Biochemist: This site on bacterial flavoredoxin mixes exposed hydrophobic side chains with charges of both signs and open stretches of backbone. How does a binder cover the greasy parts while satisfying the polar groups beside them?

The target sequence is MANQNKVLWKPGTILAPVPVVMVTCSDLNGHDNIITVAWVGTVNSEPPMLSISIRRERYSFDLISNSKKFVVNIPDKTLVKATDICGVISGKNEDKFHLTGLSKGKSSSGGVPIILECPINIECDVHSEIDLGSHVMFIGKITGVQISEKYIDESNKFNIQKAQLLGFAHGSYYQLGKEVGSFGFSVKKR

The starting 63-residue minibinder is SAEEMLAELERLRAVAQRHMEEHKREMEEAGVDEPNYGASPEQQEALNAFYRLERELIEKGLI

Structure prediction before any mutation:
Amino acid sequence: MANQNKVLWKPGTILAPVPVVMVTCSDLNGHDNIITVAWVGTVNSEPPMLSISIRRERYSFDLISNSKKFVVNIPDKTLVKATDICGVISGKNEDKFHLTGLSKGKSSSGGVPIILECPINIECDVHSEIDLGSHVMFIGKITGVQISEKYIDESNKFNIQKAQLLGFAHGSYYQLGKEVGSFGFSVKKR
Amino acid sequence: SAEEMLAELERLRAVAQRHMEEHKREMEEAGVDEPNYGASPEQQEALNAFYRLERELIEKGLI
């Protein structure tokens, strides 16, 4: 058999690149928090759903599990420091909105704030929780989407390149780079 | 004074940087690659002290 030129590694969590987002949550009593999550993904189209995986010991786990609501706030490159702070520290004894200087906005369903500075805010109701061991995966049904007007053109299209969204890969933050092709381009004559 | 606060920020930065390096090493040893692996209470205290003073200085326009 031909040499595959591969090194065998132990099973591990090396999937990259992945999104990196700030998840807002609340006790619905004026106590709000932010937690950075890289283990996030779209999981269903009808109805629209996404997943986030949260460690059970994090303060945000109880907030989300009890309120059944959260918001996925997608940062741009100007928010990389805030994104890092919200992942590193606990909100148990700190107000992360104040600590980062991030501004609260109102979700369309109320209760859980959005992060105004983020280009995209995806509002979710918890559909289900899946205990995986180190993490609990929340499946969120998407109930609303807010998008910053400065990234919407005259045709009501979102300009993803202008938004310069963040990715996470092996301990590092990256910004979305140049488009290298559009879906369906492979059938076009060069 | 502003001079005293800026000096204290640099002291807290040095302590926070040392704790962050320890935390990253702990994450690598645990085999995790996520930006929210929980820091120990001691590491949290050091980081919080730095970020709180940094925020205060930003609000005062000193940095």

Structural biologist: It begins with a loop lying against the target's W39, R55 and H170, and its second helix running across the target's I85, V88, I89 and L99. All the structures and binding effects here come from computation, and none is an experimental measurement. Each edit is made on the baseline, the best design so far.

Biochemist: What does D33F do in the binder's loop?

Structural biologist: Predicted binding is improved, and this becomes the baseline. Aspartate hydrogen-bonded to the backbone of the target's H170 and G171. Phenylalanine gives that up but keeps the H170 contact and the backbone bond to W39, and adds packing against I14. The binder's backbone at 31 and 33 also bonds to the target's T13. The ring probably buries nonpolar surface and helps seat the loop.

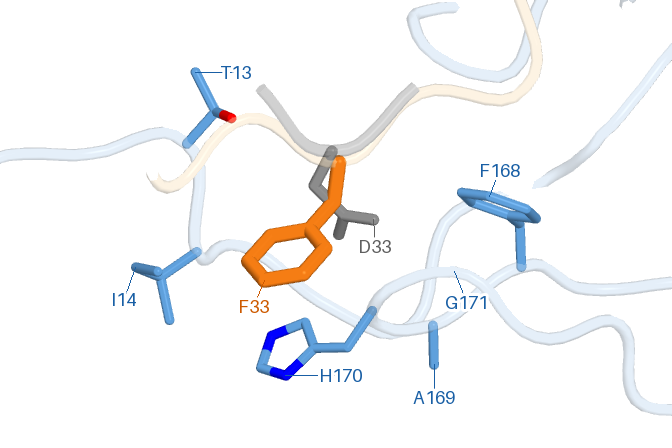
D33F near the target's T13, I14 and H170, with the old side chain gray, the new one orange and target residues blue. Each close-up shows one of several predicted models, with close polar atoms joined by dashes; the discussion ignores those that don't recur across predictions.

Biochemist: And F33K at the same position?

Structural biologist: It is expected to hurt badly, so F33 stays. The complex no longer has a reliable predicted arrangement, which leaves no new contacts to interpret. A flexible, positive side chain may be a poor substitute for a ring beside the target's I14 and H170.

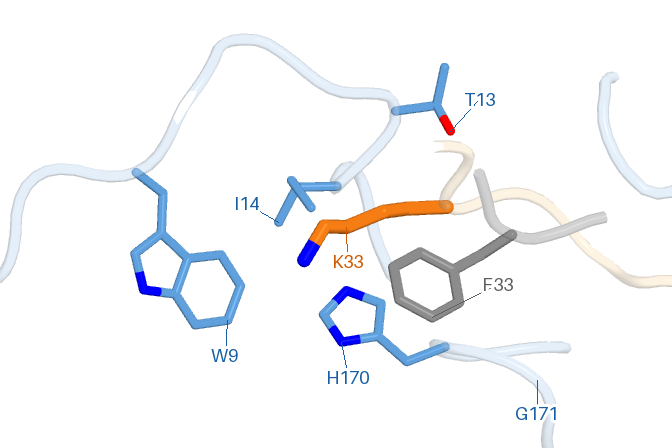
F33K laid onto the earlier design's pose, near the target's T13, I14 and H170.

Biochemist: What about N48K in the second helix?

Structural biologist: That is predicted to stabilize the complex and joins F33 in the baseline. Asparagine rested against the target's E94, whereas lysine lies along I89 and hydrogen-bonds to the backbone of K92. Elsewhere, the binder's Q44 gains a bond to the target's V88 backbone, and its E59 one to H98. Lysine's long hydrocarbon stem plausibly covers I89 while leaving the charged tip among polar groups.

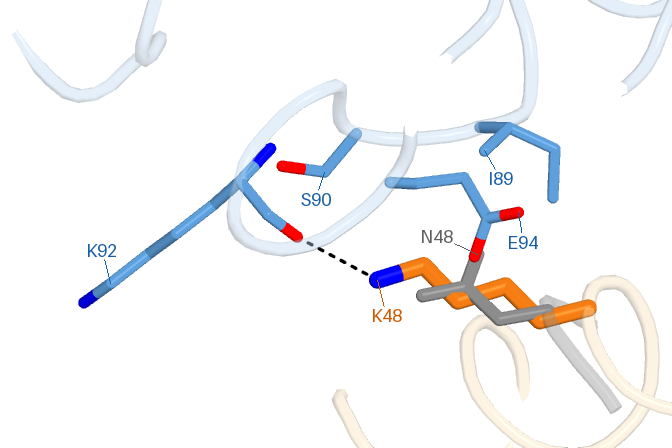
N48K beside the target's I89, K92 and E94.

Biochemist: Back in the loop, how does E34D fare?

Structural biologist: Predicted binding is essentially unchanged, and the baseline keeps glutamate. Either acid packs against the target's W39, forms a salt bridge with its R55 and hydrogen-bonds to H135. The carboxylate apparently reaches its partners from either chain length.

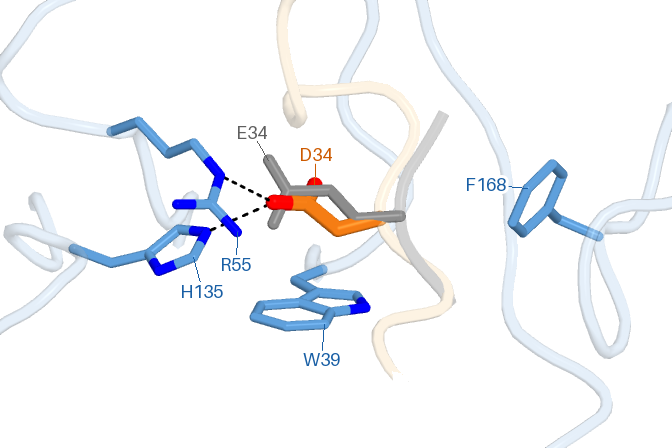
E34D among the target's W39, R55 and H135.

Biochemist: What happens with Q44T in the second helix?

Structural biologist: Predicted binding is reduced. Glutamine packed against the target's I89 and hydrogen-bonded to the backbone of V88 and S90, while threonine only grazes S90. It is polar too, but seems too short to span the gap.

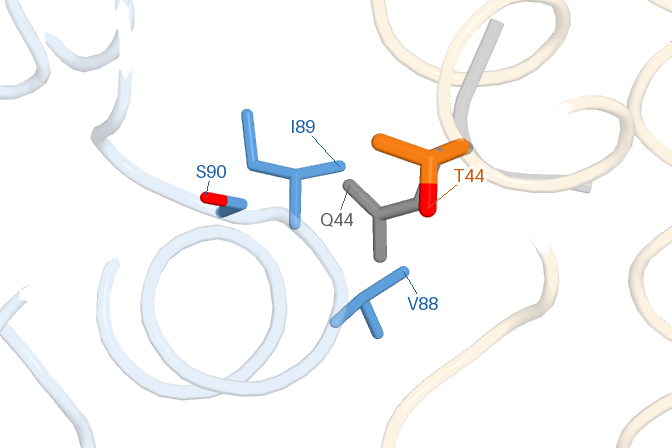
Q44T facing the target's V88, I89 and S90.

Biochemist: And Q44H?

Structural biologist: This is predicted to destabilize the complex, so Q44 remains. Histidine reaches the target's I89 and S90 and keeps the S90 backbone bond, but lacks the one to V88. Reach alone seems insufficient: glutamine's flexible amide can probably satisfy both backbone sites in a way that a rigid ring cannot.

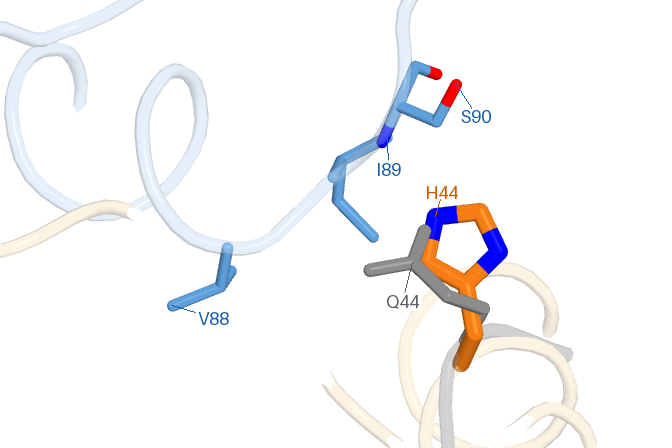
Q44H facing the target's V88, I89 and S90.

Biochemist: What does reversing a charge with E34R do?

Structural biologist: Predicted binding is sharply reduced, and the edit is dropped. Arginine still packs against the target's W39, but the salt bridge and the H135 bond are gone, and a positive charge now sits close to the target's R55. The binder's F33 also loses its backbone bond to W39, suggesting that the mismatch disturbs the neighbouring loop.

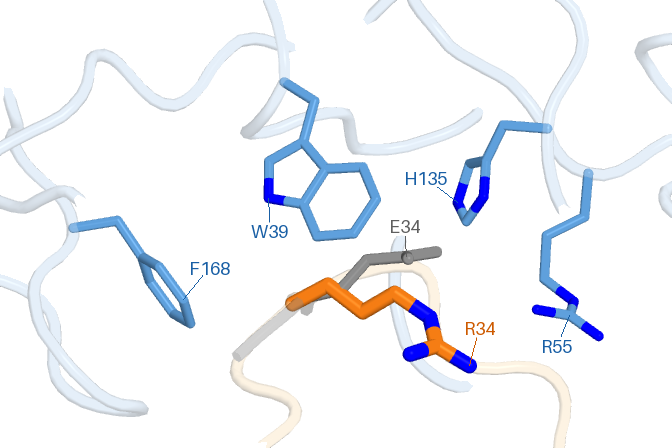
E34R among the target's W39, R55 and H135.

Biochemist: How about R52K in the second helix?

Structural biologist: It is expected to hurt, so arginine stays. Both residues form a salt bridge with the target's E94. The binder's K48 loses its bond to the target's K92, but that also happened with E34D at no evident cost. Arginine's broader charged group may pair better with the acid, though the contacts don't settle it.

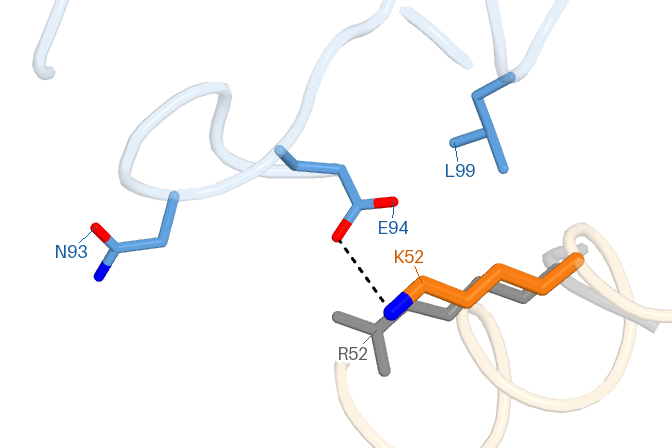
R52K near the target's N93, E94 and L99.

Biochemist: What about R55S, at the binder's own position 55?

Structural biologist: It leaves predicted binding about where it was, and the baseline retains arginine. That side chain packed against the target's L99 and T100 and hydrogen-bonded to the backbone of both. Serine keeps just the L99 bond, while the binder's Y51 gains contact with the target's V88. Arginine's extra contacts may contribute little overall, or the new packing may compensate.

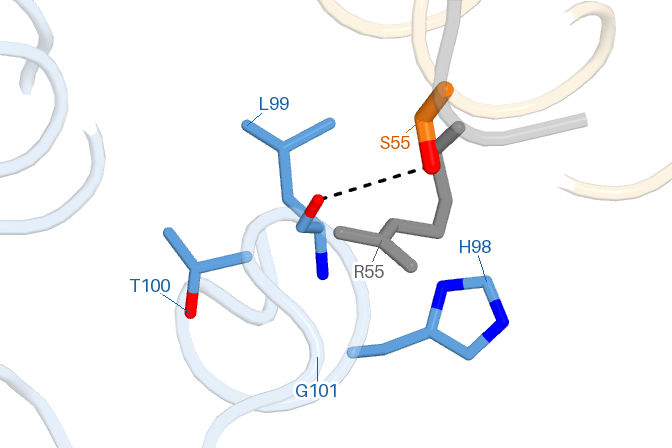
The binder's R55S edit beside the target's H98, L99 and T100.

Biochemist: What is the effect of E34I?

Structural biologist: It is predicted to destabilize the complex severely, so E34 stays. Isoleucine touches the target's W39 but cannot pair with R55 or H135, and the binder's F33 again loses its backbone bond to W39. Since a neutral residue suffers too, repulsion is unlikely to be the whole explanation for E34R. The acid itself appears to matter.

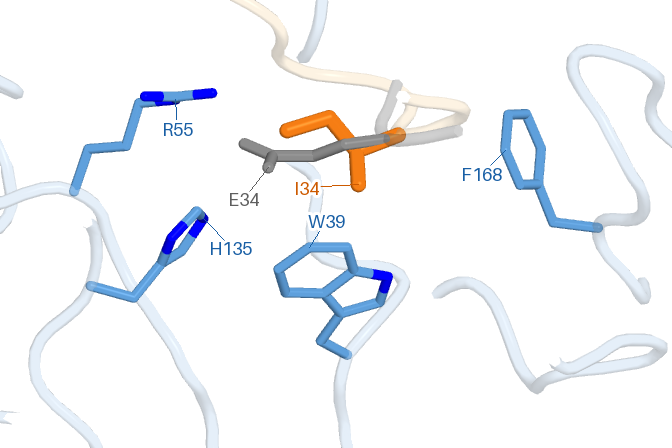
E34I among the target's W39, R55 and H135.

Biochemist: And M20W in the first helix?

Structural biologist: Predicted binding is reduced, and methionine is kept. Both side chains pack against the target's V88, so the larger ring finds no additional partner. The contacts don't account for the loss, although a flexible methionine may simply fit more easily.

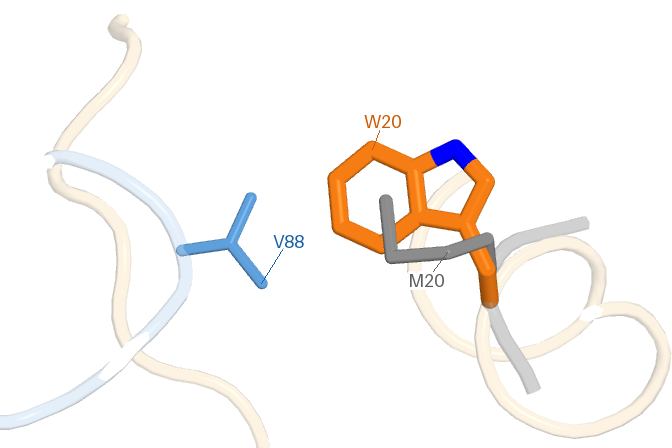
M20W beside the target's V88.

Biochemist: How does F33L compare with the baseline?

Structural biologist: It is expected to hurt, and phenylalanine remains. Leucine still touches the target's H170, but the binder's backbone bonds from this position to T13 and W39 disappear. Hydrophobicity alone seems inadequate. Given aspartate and lysine as well, I infer that the broad, flat ring positions this loop best.

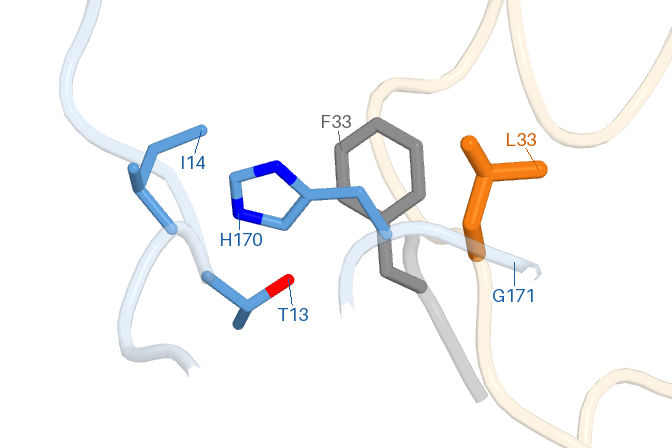
F33L near the target's T13, I14 and H170.

Biochemist: What does K48Y do?

Structural biologist: The edit is predicted to destabilize the complex, so K48 stays. Tyrosine packs against the target's I89 and E94, and bonds to the backbone of S90 instead of K92. The binder's E59 also loses its bond to the target's H98. Despite touching more residues, a neutral, rigid ring may suit this spot near an acid less well than a flexible cation.

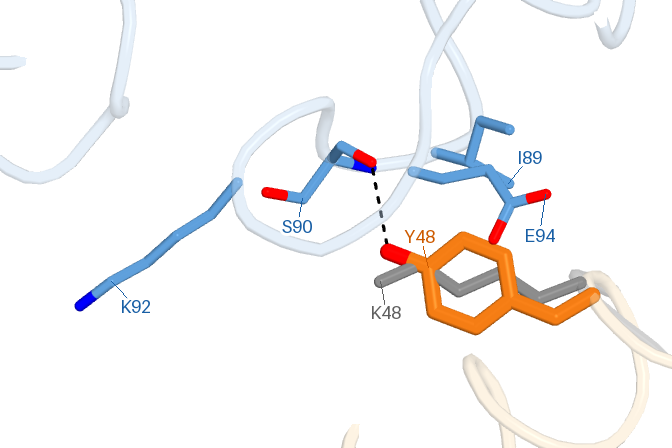
K48Y beside the target's I89, S90, K92 and E94.

Biochemist: And Y51W, further along that helix?

Structural biologist: Predicted binding is reduced, leaving tyrosine in the baseline. Either ring packs against the target's I85, I89 and L99. With tryptophan, though, the binder's Q44 and K48 lose their bonds to the target's V88 and K92 backbone. The extra bulk may nudge the helix out of position.

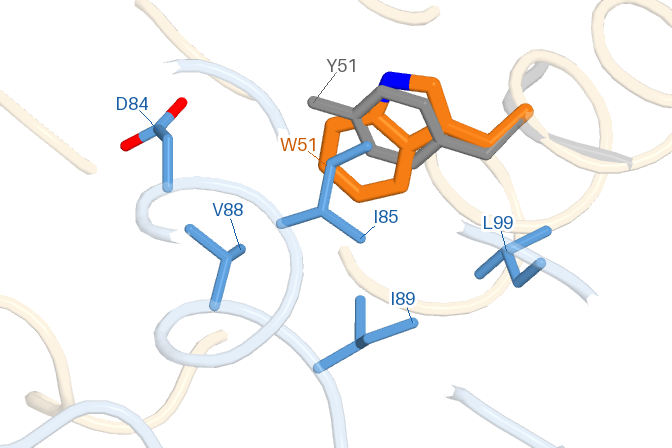
Y51W against the target's I85, I89 and L99.

Biochemist: What about G38P in the loop?

Structural biologist: That is expected to help, and it enters the baseline. Glycine made no consistent contact, whereas proline packs against the target's R55, and the binder's N36 gains contact with the target's I35. Proline also restricts the backbone, which may lower the cost of ordering the loop on binding. The bond from the binder's K48 to the target's K92 is lost here too, so it looks dispensable.

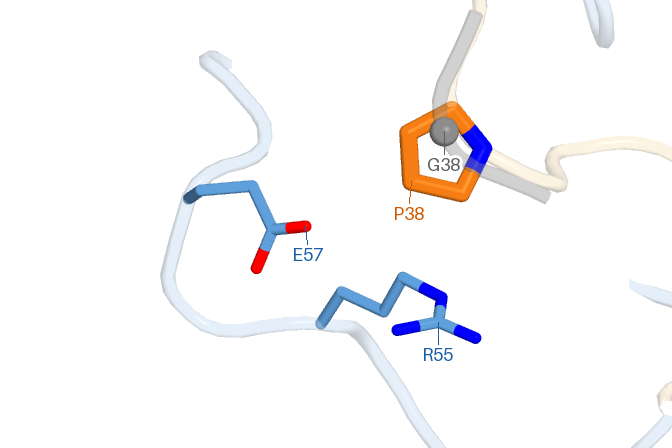
G38P near the target's R55 and E57.

Biochemist: How does K48R fare on that baseline?

Structural biologist: Predicted binding is effectively unchanged, and lysine is kept. Lysine lay against the target's I89, while arginine lies against E94. With asparagine and tyrosine both less favorable than lysine, this suggests that a long, flexible, positive side chain matters more than any particular contact.

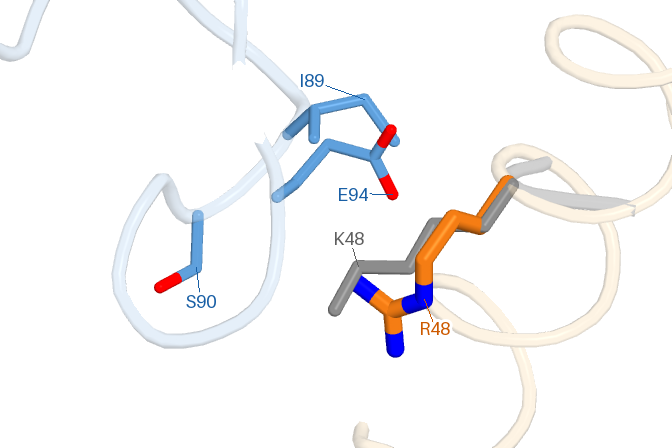
K48R beside the target's I89, S90 and E94.

Biochemist: Which design comes out best overall?

Structural biologist: The one combining D33F, N48K and G38P. Its predicted binding is greatly improved over the start, and its interface is modelled with confidence.

Its sequence is SAEEMLAELERLRAVAQRHMEEHKREMEEAGVFEPNYPASPEQQEALKAFYRLERELIEKGLI

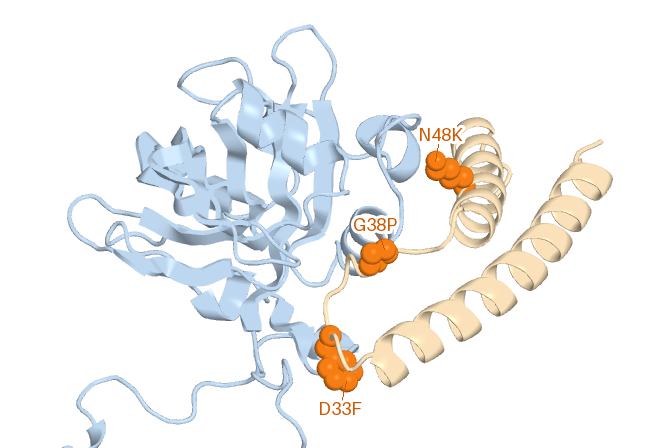
The final complex, with the target pale blue, the binder pale orange and the side chains that differ from the start as orange spheres.

Biochemist: So what does this target want from a binder?

Structural biologist: In the binder's loop, the predictions favor phenylalanine at 33 against the target's H170, an acid of either length at 34 facing the target's R55 and H135, and proline at 38. In the second helix, they favor glutamine at 44 for bonding to the target's backbone, lysine or arginine at 48, tyrosine at 51 on the hydrophobic patch of I85, I89 and L99, and arginine at 52 opposite E94. The binder's position 55 tolerates serine. Its P35, N36, L47 and E54 also sit in the interface, but no edit tests them.

The changes most strongly disfavored in the predictions are lysine at 33 and replacing the acid at 34 with a basic or hydrophobic residue. It also looks best to avoid leucine at 33, threonine or histidine at 44, tyrosine at 48, lysine at 52, and tryptophan at 20 or 51, where added bulk reaches no new target residue.